Target, an S1 RNA-binding domain-containing protein from Actinomycetes: MDEPRVPLAAWQEFLSARAEGGVFEGEVVSVVPFGAFVEVGGGVHGLLHKSEWRTAPETGQTIRVRINQIDLDGRRVSLLPA

Starting design, a 74-residue minibinder: SNLSEEEYEELKEEIKEIIKEYMKEKGKEDFELPEDADEEDASDVYEILKEKYDDEEEIEKVLADIYYEYLLRN

The two are predicted to dock like this:
């Protein structure tokens, strides 16, 4: 067991739901000095880097985002604000 | 600059040890990584790392990987 990753089924459902592309909602689960970690469904997380925001989001906030890059090996994404 | 896979893993382990030592000093030695880190602890660790290392982007990449690992376990 190397690094933990989102289960394959949840990752595949996430990718399938994003086949349309576009904007979706995520819940901010942690805010750190370099960005915000956002849960985007099925246990999948993404990072919204601080360089992308005008105002730091707050833990518990629901925000509108879109995918920037997909890390297939890590089963995670980087995010942009919508 | 990009690190080799081995160099990256060594850096990651080094940073994990720095975080562990910080949490030990704060009386939180049973918590290895950001599980119980509050916003102030996260900020302090980040500043310590920025003073020790020159490449801020690499530090952020390593820290993100560490946080991802923790979030997935809990």
């Amino acid at each position: 067991m190397d690094e933990p990753r989102v289960p394959l089924a949840a990752w595949q459902e996430f990718l399938s739901a994003r086949a349309e592309g576009g904007v979706f909602e995520g819940e901010v689960v942690s805010v750190v000095p370099f960005g915000a970690f956002v849960e985007v469904g099925g246990g999948v997380h993404g990072l919204l880097h601080k360089s992308e925001w005008r105002t730091a989001p707050e833990t518990g906030q629901t925000i509108r985002v879109r995918i920037n890059q997909i890390d297939l090996d890590g089963r995670r994404v980087s995010l942009l604000p919508a | 600059s990009n690190l080799s896979e081995e160099e990256y893993e060594e850096l990651k382990e080094e940073i994990k040890e720095i975080i562990k030592e910080y949490m030990k000093e704060k009386g939180k030695e049973d918590f290895e990584l950001p599980e119980d880190a509050d916003e102030e602890d996260a900020s302090d660790v980040y500043e310590i790392l920025k003073e020790k290392y020159d490449d801020e982007e690499e530090i952020e990449k390593v820290l993100a990987d560490i946080y991802y690992e923790y979030l997935l376990r809990n």

The site on the target comprised strand residues V29–V32, F37, H45–L47, H49, R76 and V77, with loop residues E3–V6, P33 and F34. The binder met it mainly through helix 3. All structures and mutation effects were computed predictions rather than measurements. Each round started from the running best, and mutations were carried forward only where stated.

Round 1 made E60M+L63I in helix 3, where both original residues lay against target F34 and E60 hydrogen-bonded to target H49. The modelled interaction became far weaker, and the binder could not be placed reliably. Methionine cannot replace that hydrogen bond, and β-branched isoleucine may also have fitted poorly.

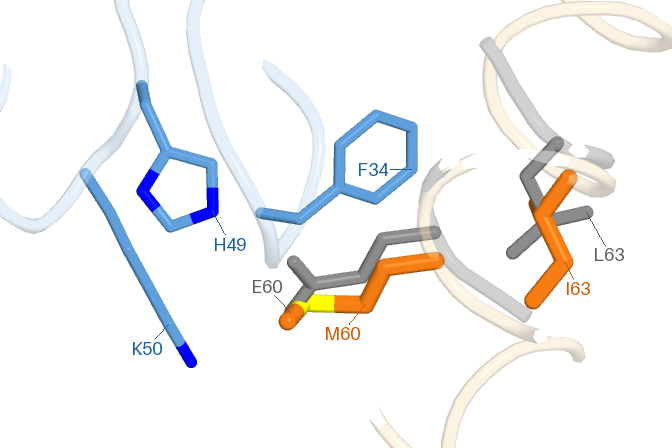
E60M+L63I overlaid on the earlier pose near target F34 and H49, with old side chains gray, new ones orange and target residues blue. Here and below, any dashes link polar atoms that lie close in one sampled model; the discussion ignores those that don't recur across predictions.

In round 2, A64T+L72A changed helix 3 residues touching target F34 and F37 (A64) and target P4, R5 and V6 (L72). The pair was predicted to improve binding and was kept. T64 retained target F37, and A72 retained target P4 and R5; these reduced contacts do not explain the gain.

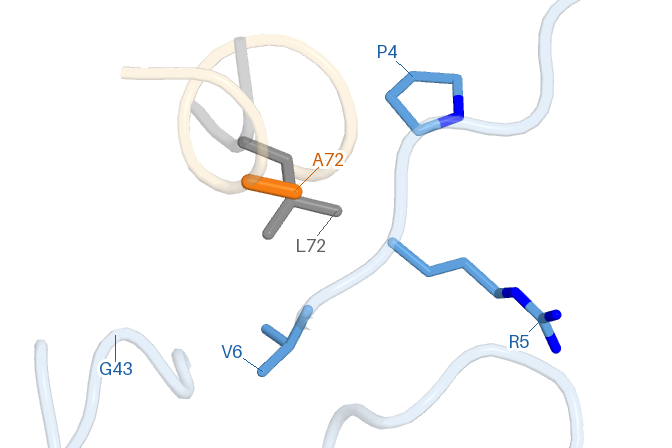
L72A beside target P4, R5 and V6.

Round 3 introduced S43K+Y46F+Y68F. In helix 2, S43 grazed target P33 and Y46 covered target P33 and F34. In helix 3, Y68 sat among target F37, H45, G46 and R76, hydrogen-bonding to the backbone of target L47 and V77. The modelled interaction grew stronger, and all three mutations were retained. The helix 2 contacts persisted, while F68 gave up the hydrogen bonds and packed against target L47. A buried hydroxyl may not have repaid the cost of shedding water, although no mutation was isolated.

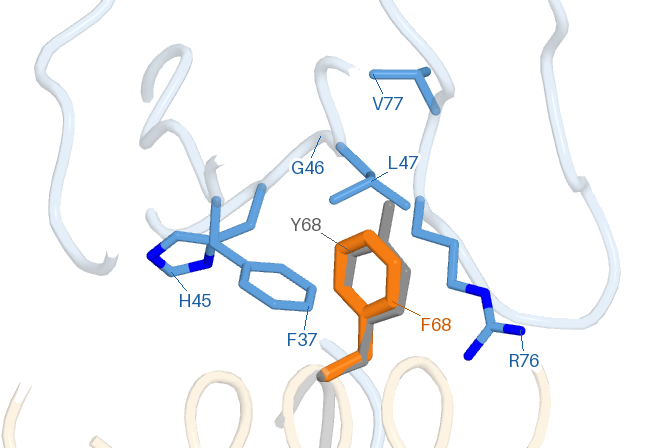
Y68F among target F37, H45, L47, R76 and V77.

Round 4 applied L71T+A72W late in helix 3, where L71 touched target V29, F37 and H45, and A72 touched target P4 and R5. Predicted binding was greatly impaired. T71 kept only target H45, while W72 reached target V6 and G74–R76 in a shifted pose that parted binder F68 from target L47. The new contacts probably could not make up for disturbed central packing.

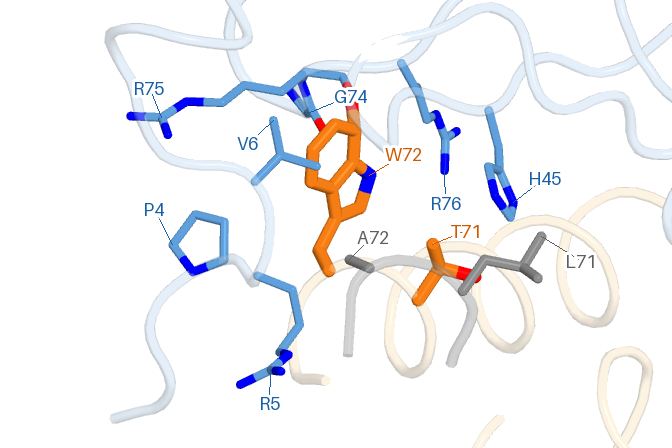
L71T+A72W near target P4–V6, H45 and G74–R76.

In round 5, A42I+F68W enlarged a helix 2 alanine that skimmed target V31–P33 and the phenylalanine lodged among target F37, H45–L47 and R76. A much weaker modelled interaction resulted. I42 met target V32, and W68 lost target H45. The indole may have been too large for the pocket, though isoleucine could share responsibility.

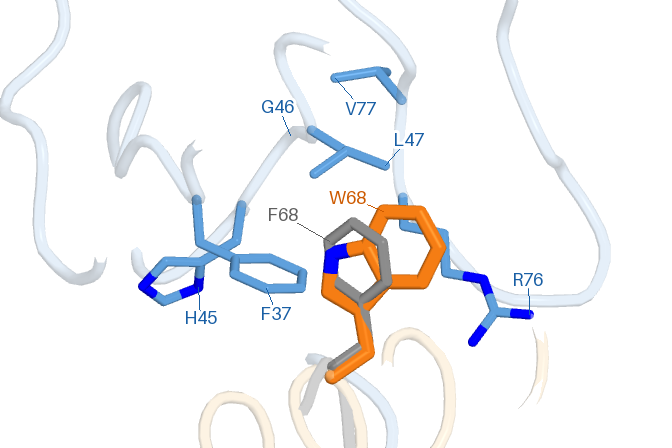
F68W among target F37, H45–L47 and R76.

Round 6 combined D30N+A42S+N74Q. The binder's loop residues D30 and N74 had no lasting target contact, and A42 lightly touched target V31–P33. Predicted binding was essentially unchanged, and the running best stood. S42 rested on target V32 without evident benefit, while both loop positions stayed clear of the interface.

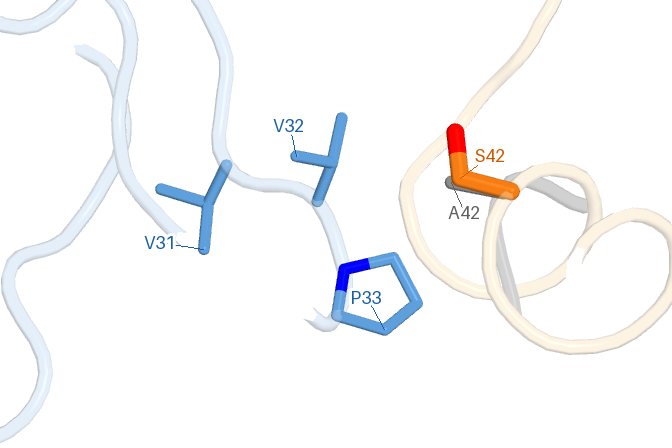
A42S beside target V31, V32 and P33.

Round 7 tested Y67D+F68L+A72W in helix 3. Y67 had lain on target V32 and F37, F68 in its pocket beside target F37, and A72 on target P4 and R5. The set was predicted to impair binding severely, and no dependable pose emerged. Removing two rings and putting a charge by a hydrophobic surface probably undermined the central packing.

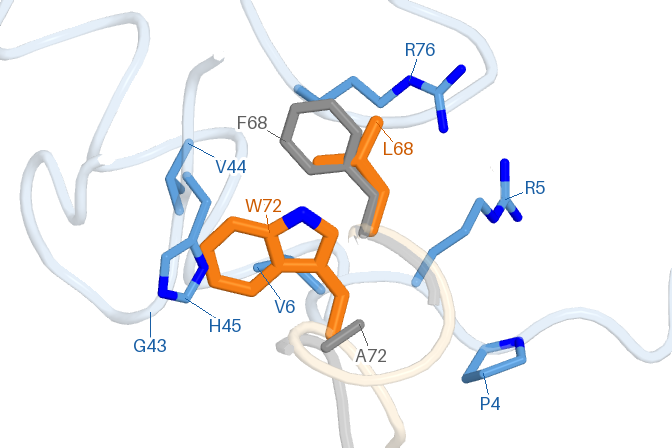
F68L+A72W overlaid on the earlier pose near target P4–V6, H45 and R76.

Round 8 paired A42S+V62A, changing the alanine bordering target V31–P33 and a helix 3 valine with no persistent target contact. The modelled interaction strengthened, making this the running best. S42 again met target V32, binder loop residue P34 gained target V29 and S30, and binder L71 lost target V29. Because A42S brought no gain in the round 6 combination, V62A may have helped the binder settle differently, alone or together with the serine.

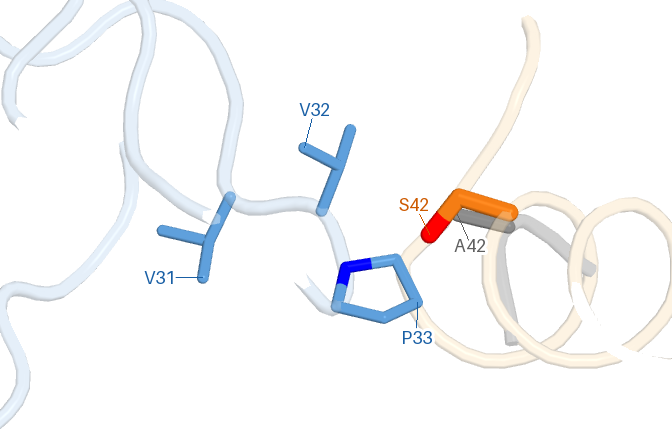
A42S with target V31–P33.

In round 9, F46V+E60V+D65S replaced the ring on target P33 and F34, the glutamate bonded to target H49, and a helix 3 aspartate salt-bridged to target R76. The modelled interaction weakened sharply, leaving the binder's placement uncertain. Losing aromatic packing and two polar anchors at once was the likely cause.

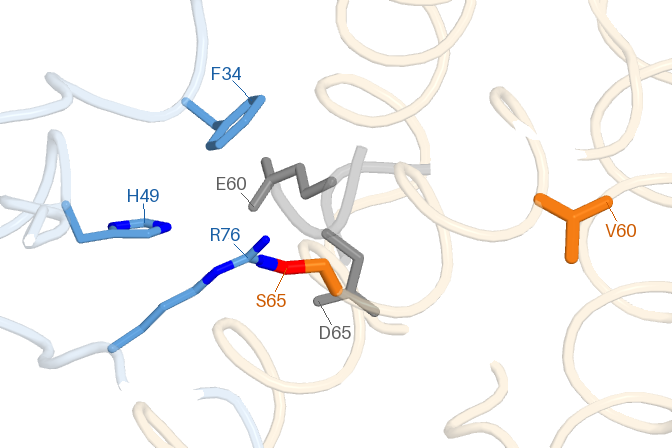
E60V+D65S near target F34, H49 and R76.

Round 10 made E39Y+A72V, where E39 in helix 2 touched target V31 and A72 touched target P4 and R5. Predicted binding stayed about level, and neither mutation was kept. Y39 spread across target V31–P33 and V72 added target V6, while binder R73 lost target P4. Extra packing at these edges apparently offered little.

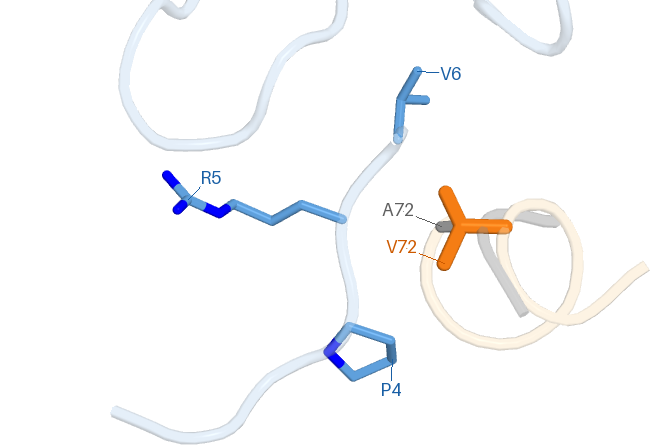
A72V beside target P4, R5 and V6.

Round 11 brought D65E+Y67F, altering the aspartate paired with target R76 and the tyrosine on target V32 and F37. Together they were predicted to impair binding greatly. F67 kept both contacts, but E65 only brushed target R76. The longer side chain probably spoiled the salt bridge geometry, though the missing tyrosine hydroxyl may also have mattered.

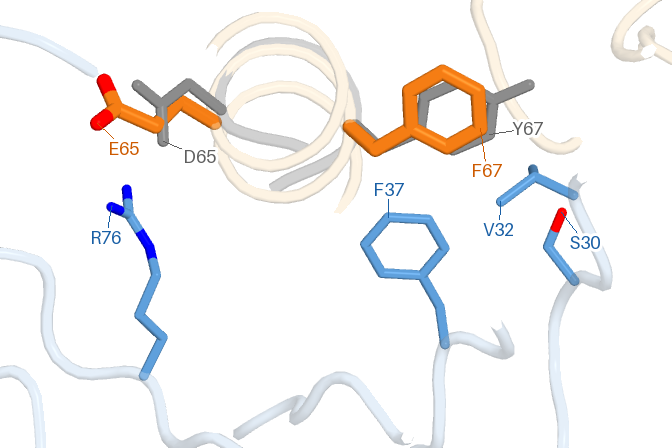
D65E+Y67F near target V32, F37 and R76.

In round 12, E60A+T64S shortened the glutamate contacting target F34 and H49 and a threonine in glancing contact with target F34, F37, L47 and R76. The modelled interaction was far weaker. Both new residues touched target F34, but the bond to target H49 vanished, and binder P34 and S42 lost their packing. The missing hydrogen bond was a plausible cause.

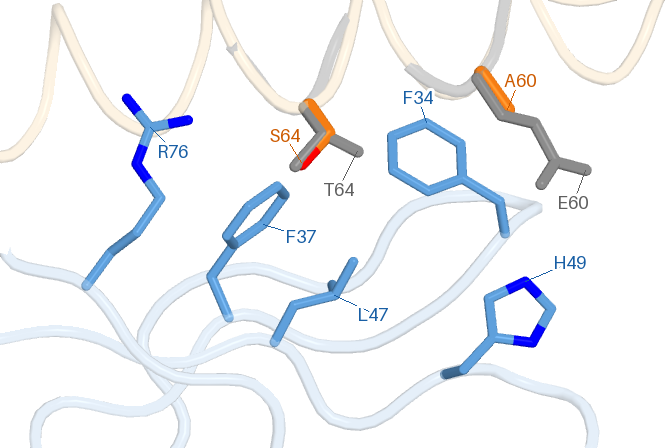
E60A+T64S near target F34, F37 and H49.

Round 13 substituted Y67L+F68V for the neighbouring rings that both contacted target F37. Predicted binding was heavily impaired, with no trustworthy pose. As in round 7, both rings were gone, and here the replacements were both hydrophobic, suggesting that this surface needed aromatic size and shape as well.

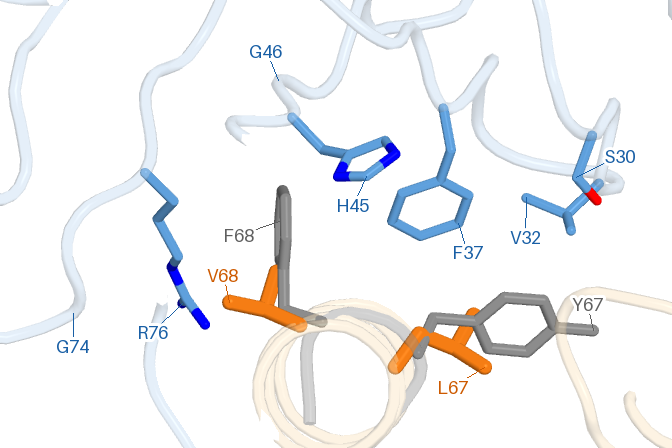
Y67L+F68V overlaid on the earlier pose near target V32, F37, H45 and R76.

Round 14 tried E60L+L63F at two residues resting on target F34, with E60 also bonded to target H49. The modelled interaction became much weaker. Both replacements still touched target F34, and binder Y67 gained a hydrogen bond to target S30. Neither feature appeared to compensate for losing the bond to target H49, although the bulk of F63 could have contributed.

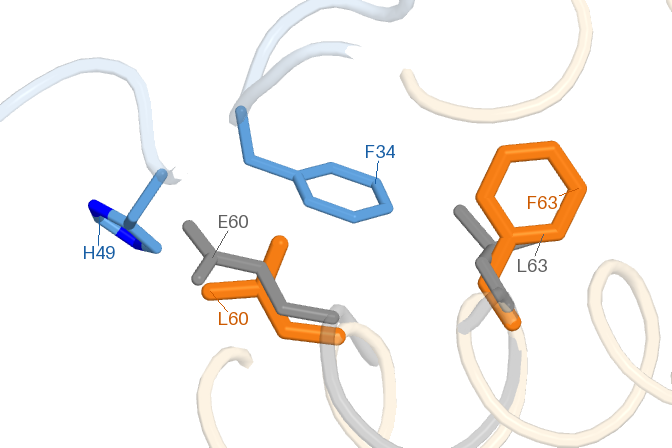
E60L+L63F beside target F34 and H49.

Round 15 introduced K12L+F68W+L71H. K12 in helix 1 had formed a salt bridge with target E3, while F68 and L71 both touched target F37 and H45. A large impairment of binding was predicted. L12 left the interface, W68 again lost target H45 while adding target V77, and H71 hydrogen-bonded to target S30 and H45. The lost charge pair or the bulky indole may have outweighed those new bonds.

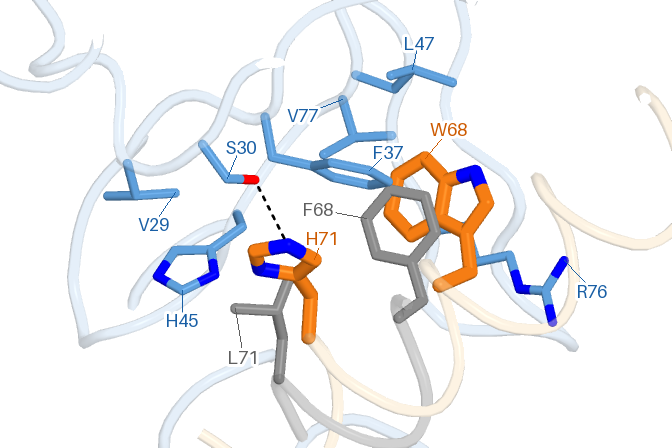
F68W+L71H among target S30, F37, H45 and V77.

In round 16, E39A+F68Y trimmed the glutamate on target V31 and restored the hydroxyl to the ring among target F37, H45–L47 and R76. The modelled interaction got weaker. Y68 regained its bonds to the target backbone in place of packing on target L47, and binder A39 and P34 made no lasting contact. This agreed with round 3 in suggesting a preference for phenylalanine, but E39A could also account for it.

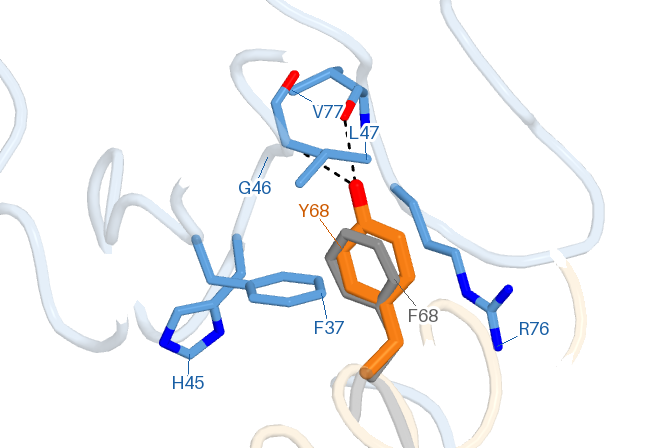
F68Y among target F37, H45, L47 and V77.

Round 17 made Y67L+L71P, where Y67 lay on target V32 and F37, and L71 on target F37 and H45. The pair was predicted to impair binding drastically, and no reliable arrangement was found. Proline probably distorted the end of helix 3, compounding the loss of the ring.

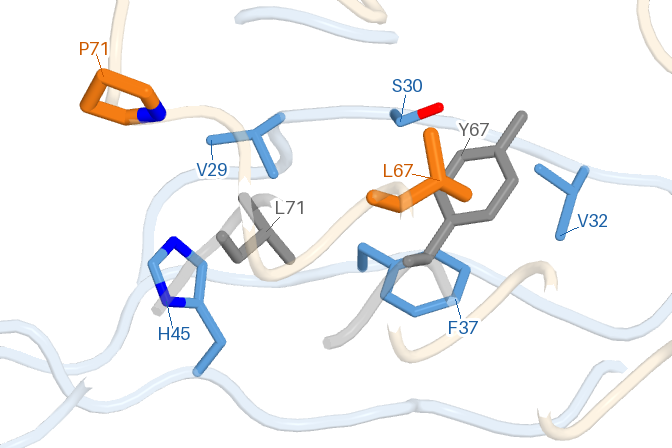
Y67L+L71P overlaid on the earlier pose near target V32, F37 and H45.

Round 18 tested E60D+E69R+R73K in helix 3. E60 had bonded to target H49, E69 had touched target P4 and the like-charged target E3, and R73 had rested on target P4. The modelled interaction turned far weaker. R69 formed a salt bridge with target E3 but approached the positive target R76, K73 kept target P4, and D60 touched only target F34. Aspartate was probably too short to reach target H49, and the new repulsion may have added to the cost.

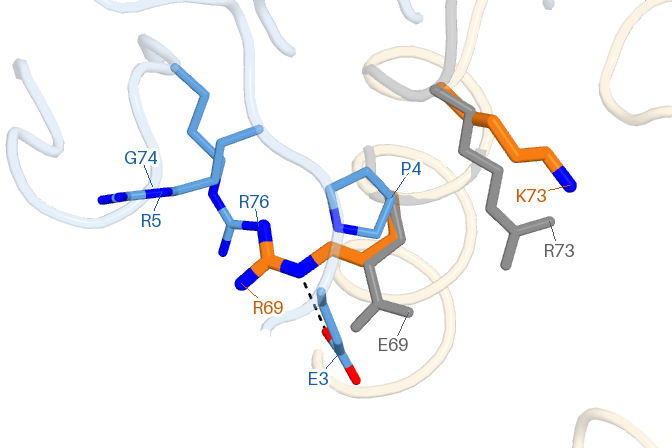
E69R+R73K near target E3, P4 and R76.

The best design overall came from round 8 and carried A42S+S43K+Y46F+V62A+A64T+Y68F+L72A. Its interface was confidently predicted, and its modelled interaction was far stronger than that of the starting design.

Final sequence: SNLSEEEYEELKEEIKEIIKEYMKEKGKEDFELPEDADEEDSKDVFEILKEKYDDEEEIEKALTDIYFEYLARN

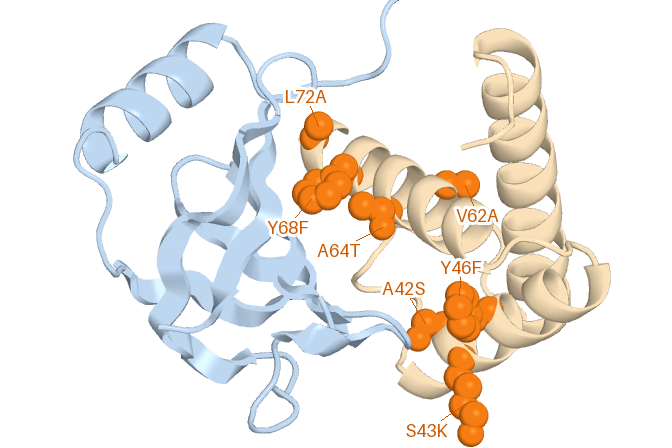
The final complex, with the target pale blue, the binder pale orange and side chains differing from the start as orange spheres.

The predictions favored a hydrophobic helix 3 face centred on target F37, with binder Y67 also covering target V32, F68 among target H45–L47 and R76, and L71 against target H45. Binder F46 and L63 packed around target F34. Flanking these were glutamate at binder position 60 for target H49, aspartate at 65 for target R76, and lysine at 12 for target E3. At the edges, serine at 42 and alanine or valine at 72 sufficed.

Because mutations always came in groups, these preferences remain inferences. The predictions argued against replacing E60 or D65, even with the other acid, and against aliphatic residues at binder positions 67 and 68, tryptophan at 68 or 72, and polar residues or proline at 71. They favored preserving the central packing and its polar anchors over adding contacts elsewhere.